Biochemist: The target is a bacterial integron gene cassette protein: MAEGSDREISVDDSISVEPLDADKVQRIQTFLGLAGLQGAPSLSDAGIFYVRPHDGISLGSSRVESALQHLKTQYHQLRFELLSE

The starting nanobody, numbered sequentially along its chain, is: QVQLQESGGGLVQAGGSLRLSCAVSGISSLPNYMYWYRQAPGKQRELVAIIDSRGRTDYADSAKGRFTISRDNTKNTVYLQMDNLKPEDTAVYYCNAPGWTTGYWGQGTQVTVSS

In silico complex, binder last:
Amino acid sequence: MAEGSDREISVDDSISVEPLDADKVQRIQTFLGLAGLQGAPSLSDAGIFYVRPHDGISLGSSRVESALQHLKTQYHQLRFELLSE
Amino acid sequence: QVQLQESGGGLVQAGGSLRLSCAVSGISSLPNYMYWYRQAPGKQRELVAIIDSRGRTDYADSAKGRFTISRDNTKNTVYLQMDNLKPEDTAVYYCNAPGWTTGYWGQGTQVTVSS
């Protein structure tokens, strides 16, 4: 959660919708790869990032749950949706 | 080592078409997701199109209805068919894949659309 100057943070948190830039996408993808996951942002529904396991990785593992928790904490304006396939 | 080589760019008049190619080497098969990005002068690199291993596609609003991403898994090649081009499409176009090291960007291919 960002605090500090309320006029700047309020504008960013309440009304700003920034495109998902390549650097952010790459950082998310790097983290996903380390956790045995892969994904892609939705280009149709802003703010959604789809996540699925690589072949052979269990969806219910604690590694997958921990990775999603971290992503939700670090990128709280994005929604991470886990896909089974 | 995995390498990506973009090609097919050029100078074209507005309303024209170009077909970009991305040949991927150093692997036996393309990854599940393949991306096209573009970067116009003075702007951040932006995601334009996504394709998955089943051939499902997704497009940025600026590309919908004009661009078509496709893949040929037997040639480890990804394509971007760009139709009805506009001057705003002028950019260097890059392909990439998620889960690869963050340093793997190809040289890109320049697309210039004149009015």
């Amino acid at each position: 959660m960002a605090e500090g100057s309320d006029r700047e943070i309020s504008v960013d948190d309440s009304i700003s919708v920034e495109p998902l830039d390549a650097d952010k996408v790459q950082r998310i993808q790097t983290f996903l790869g380390l956790a045995g996951l892969q994904g892609a942002p939705s280009l149709s529904d802003a703010g959604i990032f789809y996540v699925r396991p690589h072949d052979g990785i269990s969806l219910g593992s604690s590694r997958v749950e921990s990775a999603l928790q971290h992503l939700k904490t670090q990128y709280h304006q994005l929604r991470f949706e886990l896909l089974s396939e | 080592q995995v390498q990506l080589q973009e090609s097919g760019g050029g100078l074209v008049q507005a309303g024209g078409s170009l077909r970009l190619s991305c040949a991927v080497s150093g692997i036996s098969s393309l990854p599940n997701y393949m991306y096209w990005y573009r970067q116009a002068p003075g702007k951040q690199r932006e995601l334009v199109a996504i394709i998955d291993s089943r051939g499902r596609t997704d497009y940025a609003d600026s590309a919908k209805g004009r661009f078509t991403i496709s893949r040929d898994n037997t040639k480890n090649t990804v394509y971007l068919q760009m139709d009805n081009l506009k001057p705003e499409d002028t950019a260097v176009y890059y392909c990439n894949a998620p889960g690869w090291t963050t340093g793997y960007w190809g040289q890109g291919t320049q697309v210039t659309v004149s009015s």

Structural biologist: All the structures and binding effects we discuss are computed, not measured.

Biochemist: What does Y59D do? The binder's Tyr59, in CDR2, only grazes the target's Leu43.

Structural biologist: It is predicted to weaken binding, and no reliable pose emerges. So faint a contact doesn't explain that, and the starting design remains our template.

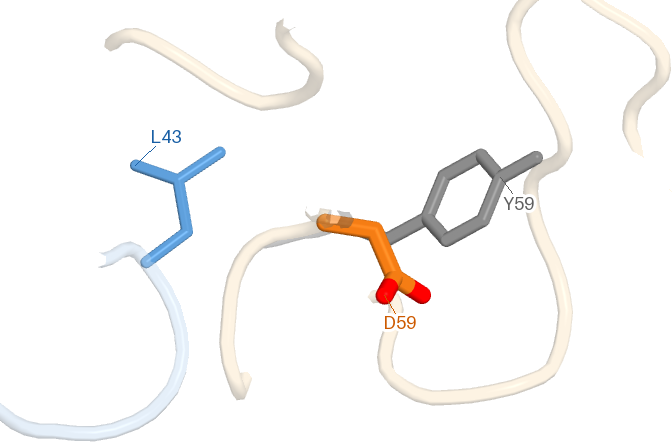
The Y59D swap beside target Leu43, with old side chains gray, new ones orange and target residues blue. These views use one predicted model apiece and draw its polar contacts as dashes; a bond that most other predictions lack is treated as absent in the text.

Biochemist: What about Y59F with P98F and T102G? In CDR3, Pro98 rests against the target's Gln29 and Thr102 brushes its Gln26.

Structural biologist: This mutant is predicted to strengthen binding and becomes the template. Phe98 spreads across the target's helix at Gln26, Gln29 and Thr30, Phe59 still grazes Leu43, and Gly102 has no lasting contact. The binder's Tyr35 and Trp100 gain packing on target Gln29 and His54, respectively. Broader helix coverage may help, though the swaps share the credit.

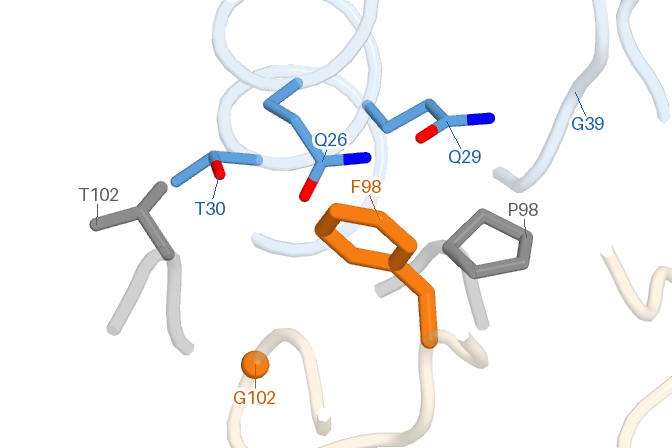
P98F and T102G with target Gln26, Gln29, Thr30 and Gly39.

Biochemist: And Y33R, Y35R and F59L? In CDR1, Tyr33 lies over the target's Gln38, Gly39, Ala40 and Arg52. Tyr35 packs against Gln29 and Ala40, hydrogen bonding to Gln29 and the Gly39 backbone.

Structural biologist: Binding is predicted to weaken sharply, without a dependable pose. Arginines probably replace those flat rings poorly, and they bring positive charge toward the target's Arg52.

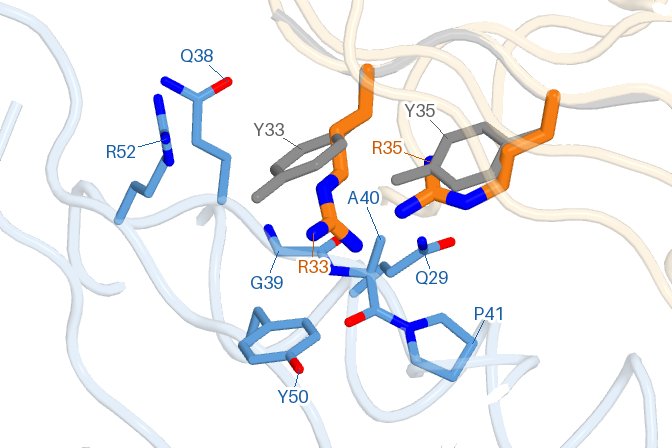
Y33R and Y35R, overlaid on the template's pose, with target Gln29, Gln38, Gly39, Ala40 and Arg52.

Biochemist: How do I50W and S53K fare in CDR2? Ile50 touches the target's Ala40, Pro41 and Leu43, while Ser53 has no regular partner.

Structural biologist: They are predicted to strengthen binding, so both join the template. Trp50 meets target Ala40, Leu43 and Tyr50 and hydrogen bonds to the Pro41 backbone, while Lys53 forms a salt bridge with target Asp55. The binder's Asp58 loses a bond to the Ser44 backbone. Tryptophan plausibly suits this patch by combining a broad nonpolar face with a hydrogen bond donor, but either swap could contribute.

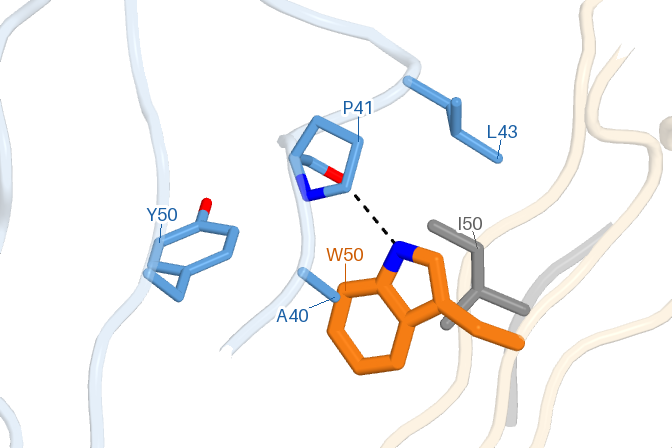
I50W with target Ala40, Pro41, Leu43 and Tyr50.

Biochemist: What of D58F alone? Asp58, in CDR2, sits against the target's Leu43 and hydrogen bonds to its backbone.

Structural biologist: It is predicted to weaken binding greatly, leaving the pose uncertain. Phenylalanine's ring cannot make that bond and may be too bulky.

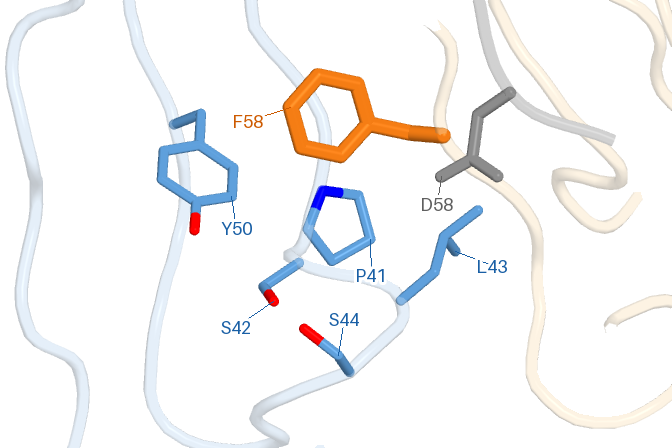
D58F with target Pro41, Ser42, Leu43, Ser44 and Tyr50.

Biochemist: Take W50L, R56W and W100N. Trp50 covers the target's Leu43 patch, CDR2's Arg56 lies near the like-charged target Arg52, and Trp100 leans on target His54.

Structural biologist: The mutant is predicted to weaken binding severely and finds no convincing pose. Losing both existing tryptophan contacts may outweigh any relief from charge repulsion.

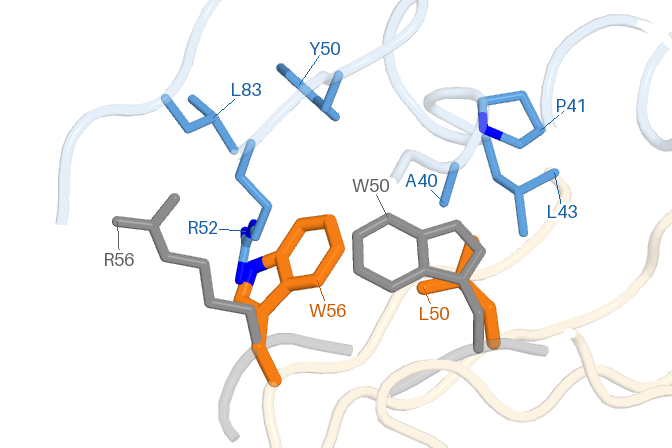
W50L and R56W with target Ala40, Pro41, Leu43, Tyr50 and Arg52.

Biochemist: What happens with N32S, F59D and F98A? CDR1's Asn32 touches the target's Gln38 and bonds to it through its own backbone, Phe59 skims Leu43, and Phe98 covers the helix.

Structural biologist: Together they are predicted to weaken binding substantially. Ser32 adds a hydrogen bond to Gln38, and Asp59 still skims Leu43, but Ala98 scarcely reaches Gln29. The binder's Tyr37 and Asn96 also lose hydrogen bonds to target Gln26. Uncovering the helix is a plausible cost, as is aspartate at 59.

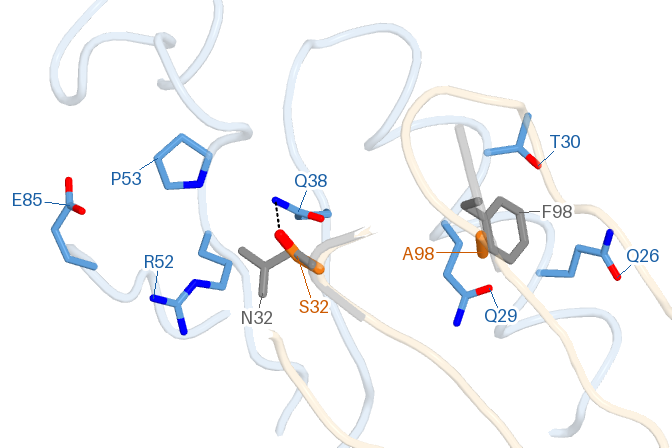
N32S and F98A with target Gln26, Gln29, Thr30 and Gln38.

Biochemist: And R54Y, F59I and F98L? Arg54, in CDR2, bonds to the target's Glu85 backbone and sits near its Arg52.

Structural biologist: This set is also predicted to weaken binding markedly. Tyr54 rests on Glu85, Ile59 grazes Leu43, and Leu98 contacts Gln38 instead of the helix. Both bonds to Gln26 disappear again. Hydrophobicity alone may be insufficient at 98, although the other swaps cloud that inference.

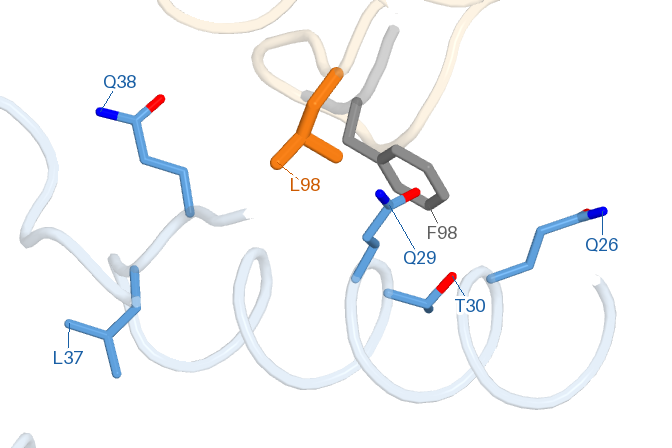
F98L with target Gln26, Gln29, Thr30 and Gln38.

Biochemist: What does F59Y do alone, given Phe59's slight contact with target Leu43?

Structural biologist: Predicted binding is about unchanged, and the template keeps Phe59. Tyrosine makes the same glancing contact, suggesting that the earlier three-swap gain came mainly from P98F, T102G or both.

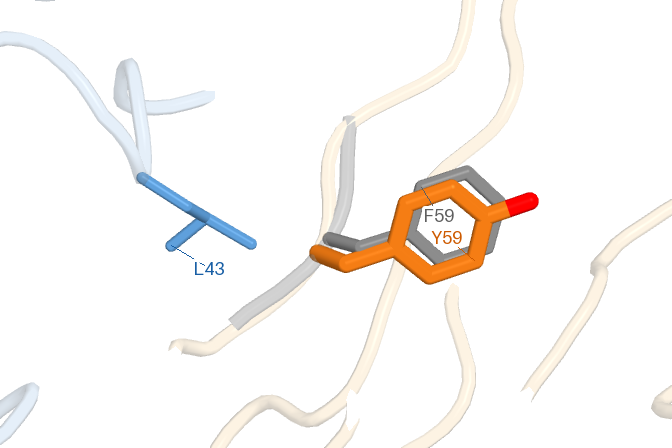
F59Y beside target Leu43.

Biochemist: Consider Y35H, D52N and F59V. Tyr35 links the target's Gln29, Gly39 and Ala40, and CDR2's Asp52 forms a salt bridge with target Arg52.

Structural biologist: They are predicted to weaken binding. His35 keeps only the Gln29 hydrogen bond, Asn52 merely brushes target Arg52 and Leu83, and Val59 grazes Leu43. The binder's Tyr33 also loses its Arg52 contact. A shorter ring and a missing negative charge could each be responsible.

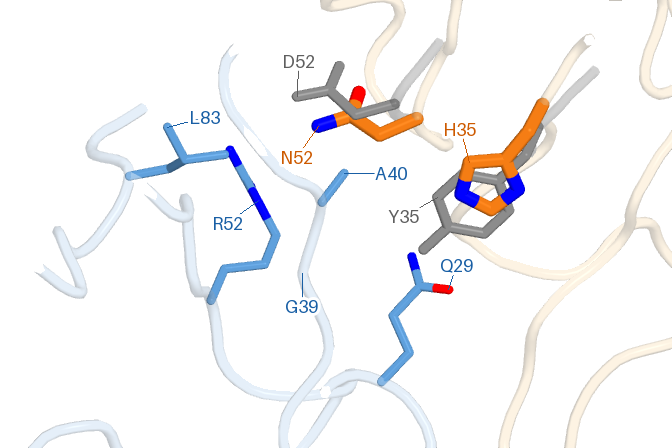
Y35H and D52N with target Gln29, Gly39, Ala40, Arg52 and Leu83.

Biochemist: How about W50R, R54N and R56I? These replace the ring on the target's Leu43 patch and both arginines near its Arg52.

Structural biologist: The combination is predicted to weaken binding heavily, with no trustworthy pose. A charged side chain at 50 probably suits that largely nonpolar surface poorly.

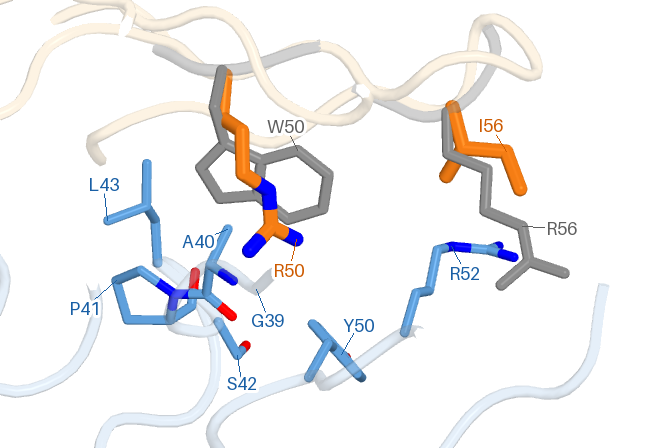
W50R and R56I, overlaid on the template's pose, with target Ala40, Pro41, Leu43, Tyr50 and Arg52.

Biochemist: And Y35A, N96Y and W100N? Tyr35 spans the target's Gln29 and Ala40, CDR3's Asn96 bonds to its Gln26, and Trp100 meets its His54.

Structural biologist: Here too binding is predicted to weaken drastically, and the pose is unresolved. Two aromatic contacts are stripped away, and tyrosine may crowd position 96, but their effects can't be separated.

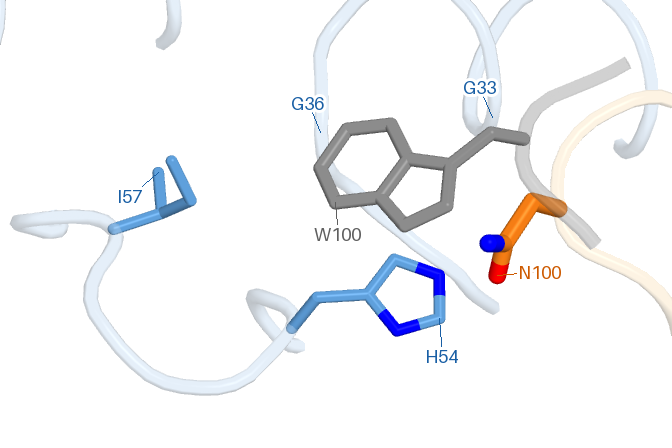
W100N with target Gly33, Gly36, His54 and Ile57.

Biochemist: What about G99Y? CDR3's Gly99 has no consistent contact with the target.

Structural biologist: It is predicted to strengthen binding and enters the template. Tyr99 has no consistent contact either, but the binder's Thr101 now packs against target Leu34, while the Lys53 salt bridge drops out. Replacing a flexible glycine may settle the loop into a better shape.

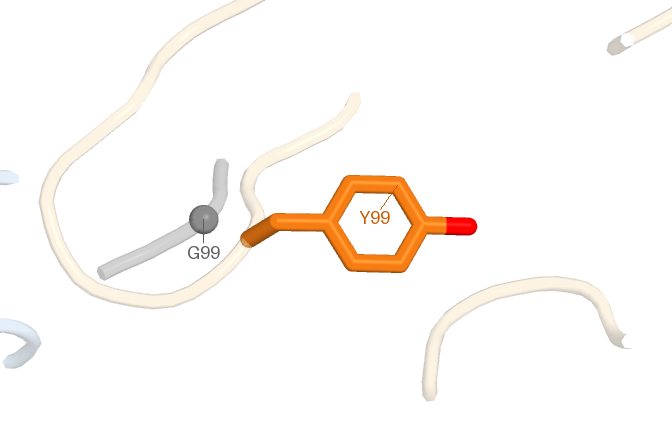
G99Y, with no target residue near enough to draw.

Biochemist: And S28T in CDR1, where Ser28 also lacks a steady target partner?

Structural biologist: Predicted binding stays about level, so Ser28 remains. Thr28 finds no partner either, as might be expected for a conservative swap outside the interface. The Lys53 salt bridge returns, while Trp100 loses a contact with target Ile57.

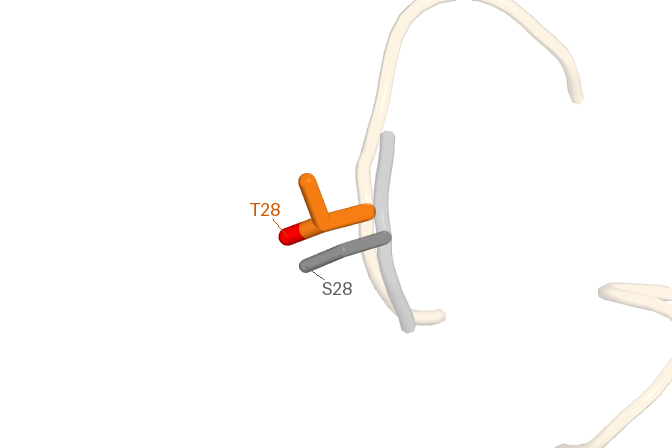
S28T, with no target residue within drawing range.

Biochemist: What do N32Y, R56A and F98Y do? Asn32 now touches the target's Gln38 and Arg52, Arg56 brushes its Tyr50 and Leu83, and Phe98 lies along the helix.

Structural biologist: They leave predicted binding much the same, and the template stands. Tyr32 adds a hydrogen bond to Arg52, Ala56 loses contact, and Tyr98 still covers Gln26 and Gln29. The binder's Asp52 salt bridge and both bonds to Gln26 vanish, so either they are dispensable here or gains offset them.

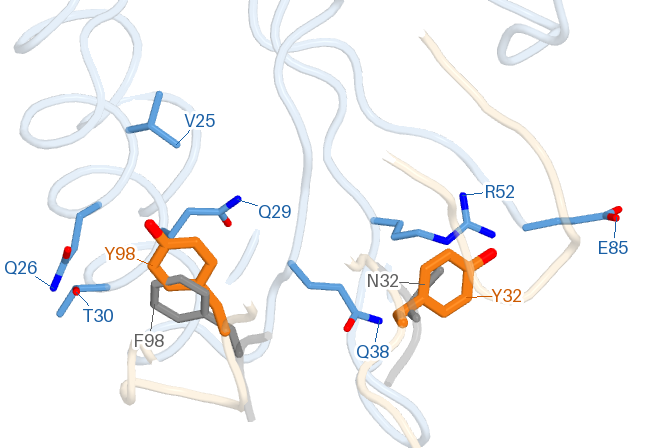
N32Y and F98Y with target Gln26, Gln29, Thr30, Gln38 and Arg52.

Biochemist: What about N32D with F98P, starting from those same Asn32 and Phe98 contacts?

Structural biologist: The pair is predicted to weaken binding considerably. Asp32 bonds to target Gln38 but leaves Arg52, and Pro98 reaches only Gln29. The binder's Tyr37 and Asn96 lose their Gln26 bonds, though Trp105 gains one. Since those bonds also vanish with Tyr98, the missing aromatic ring seems a likelier cause, and Asp32 may contribute.

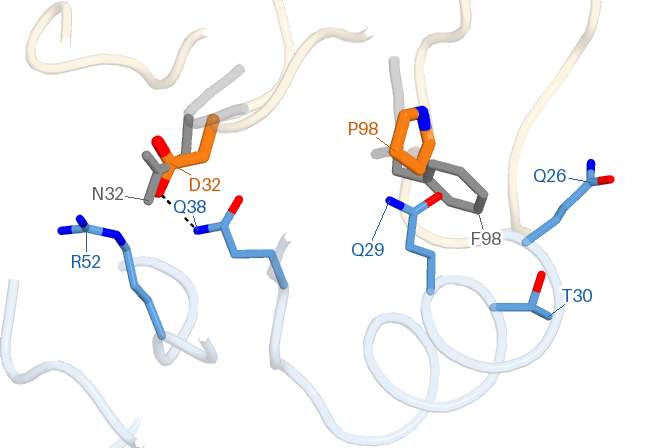
N32D and F98P with target Gln26, Gln29, Thr30, Gln38 and Arg52.

Biochemist: And Y33H with D58S? Tyr33 covers the target's Gln38 to Ala40 and Arg52, while Asp58 now bonds to the Leu43 and Ser44 backbones and the Ser44 side chain.

Structural biologist: Binding is predicted to weaken steeply, with no credible pose. Histidine offers less surface, and serine probably cannot reproduce the carboxylate's hydrogen bonds.

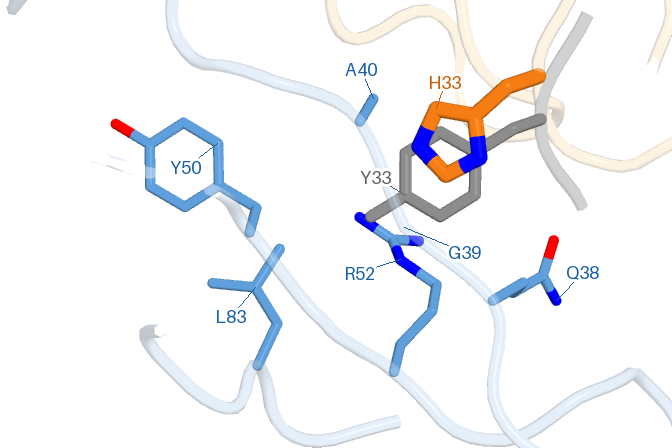
Y33H with target Gln38, Gly39, Ala40 and Arg52.

Biochemist: Which design comes out best?

Structural biologist: The template carrying I50W, S53K, Y59F, P98F, G99Y and T102G. It is predicted to bind far more strongly than the start, with moderate confidence in its interface. Its sequence is: QVQLQESGGGLVQAGGSLRLSCAVSGISSLPNYMYWYRQAPGKQRELVAWIDKRGRTDFADSAKGRFTISRDNTKNTVYLQMDNLKPEDTAVYYCNAFYWTGGYWGQGTQVTVSS

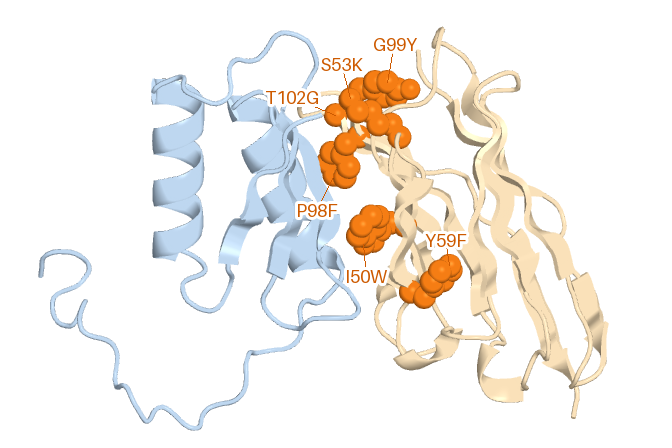
The final complex, with the target pale blue, the binder pale orange and side chains differing from the start as orange spheres.

Biochemist: What does this target want from a binder?

Structural biologist: The predictions favor aromatic coverage with well-placed polar anchors. That means the binder's Tyr33 and Tyr35 over the target's Gln38 to Ala40 strand, Trp50 on the Leu43 patch, phenylalanine or perhaps tyrosine at 98 against the helix, and Trp100 by His54. Asp58 supplies hydrogen bonds to the target's Leu43 and Ser44 loop, while Asp52 pairs with target Arg52 but may be replaceable. Tyrosine at 99 seems to help indirectly, and either phenylalanine or tyrosine serves at 59.

The predictions argue against phenylalanine at 58, aspartate at 59, and shrinking the interface rings or replacing them with arginine. The evidence on those rings comes from combined swaps, so each one's individual importance is less certain.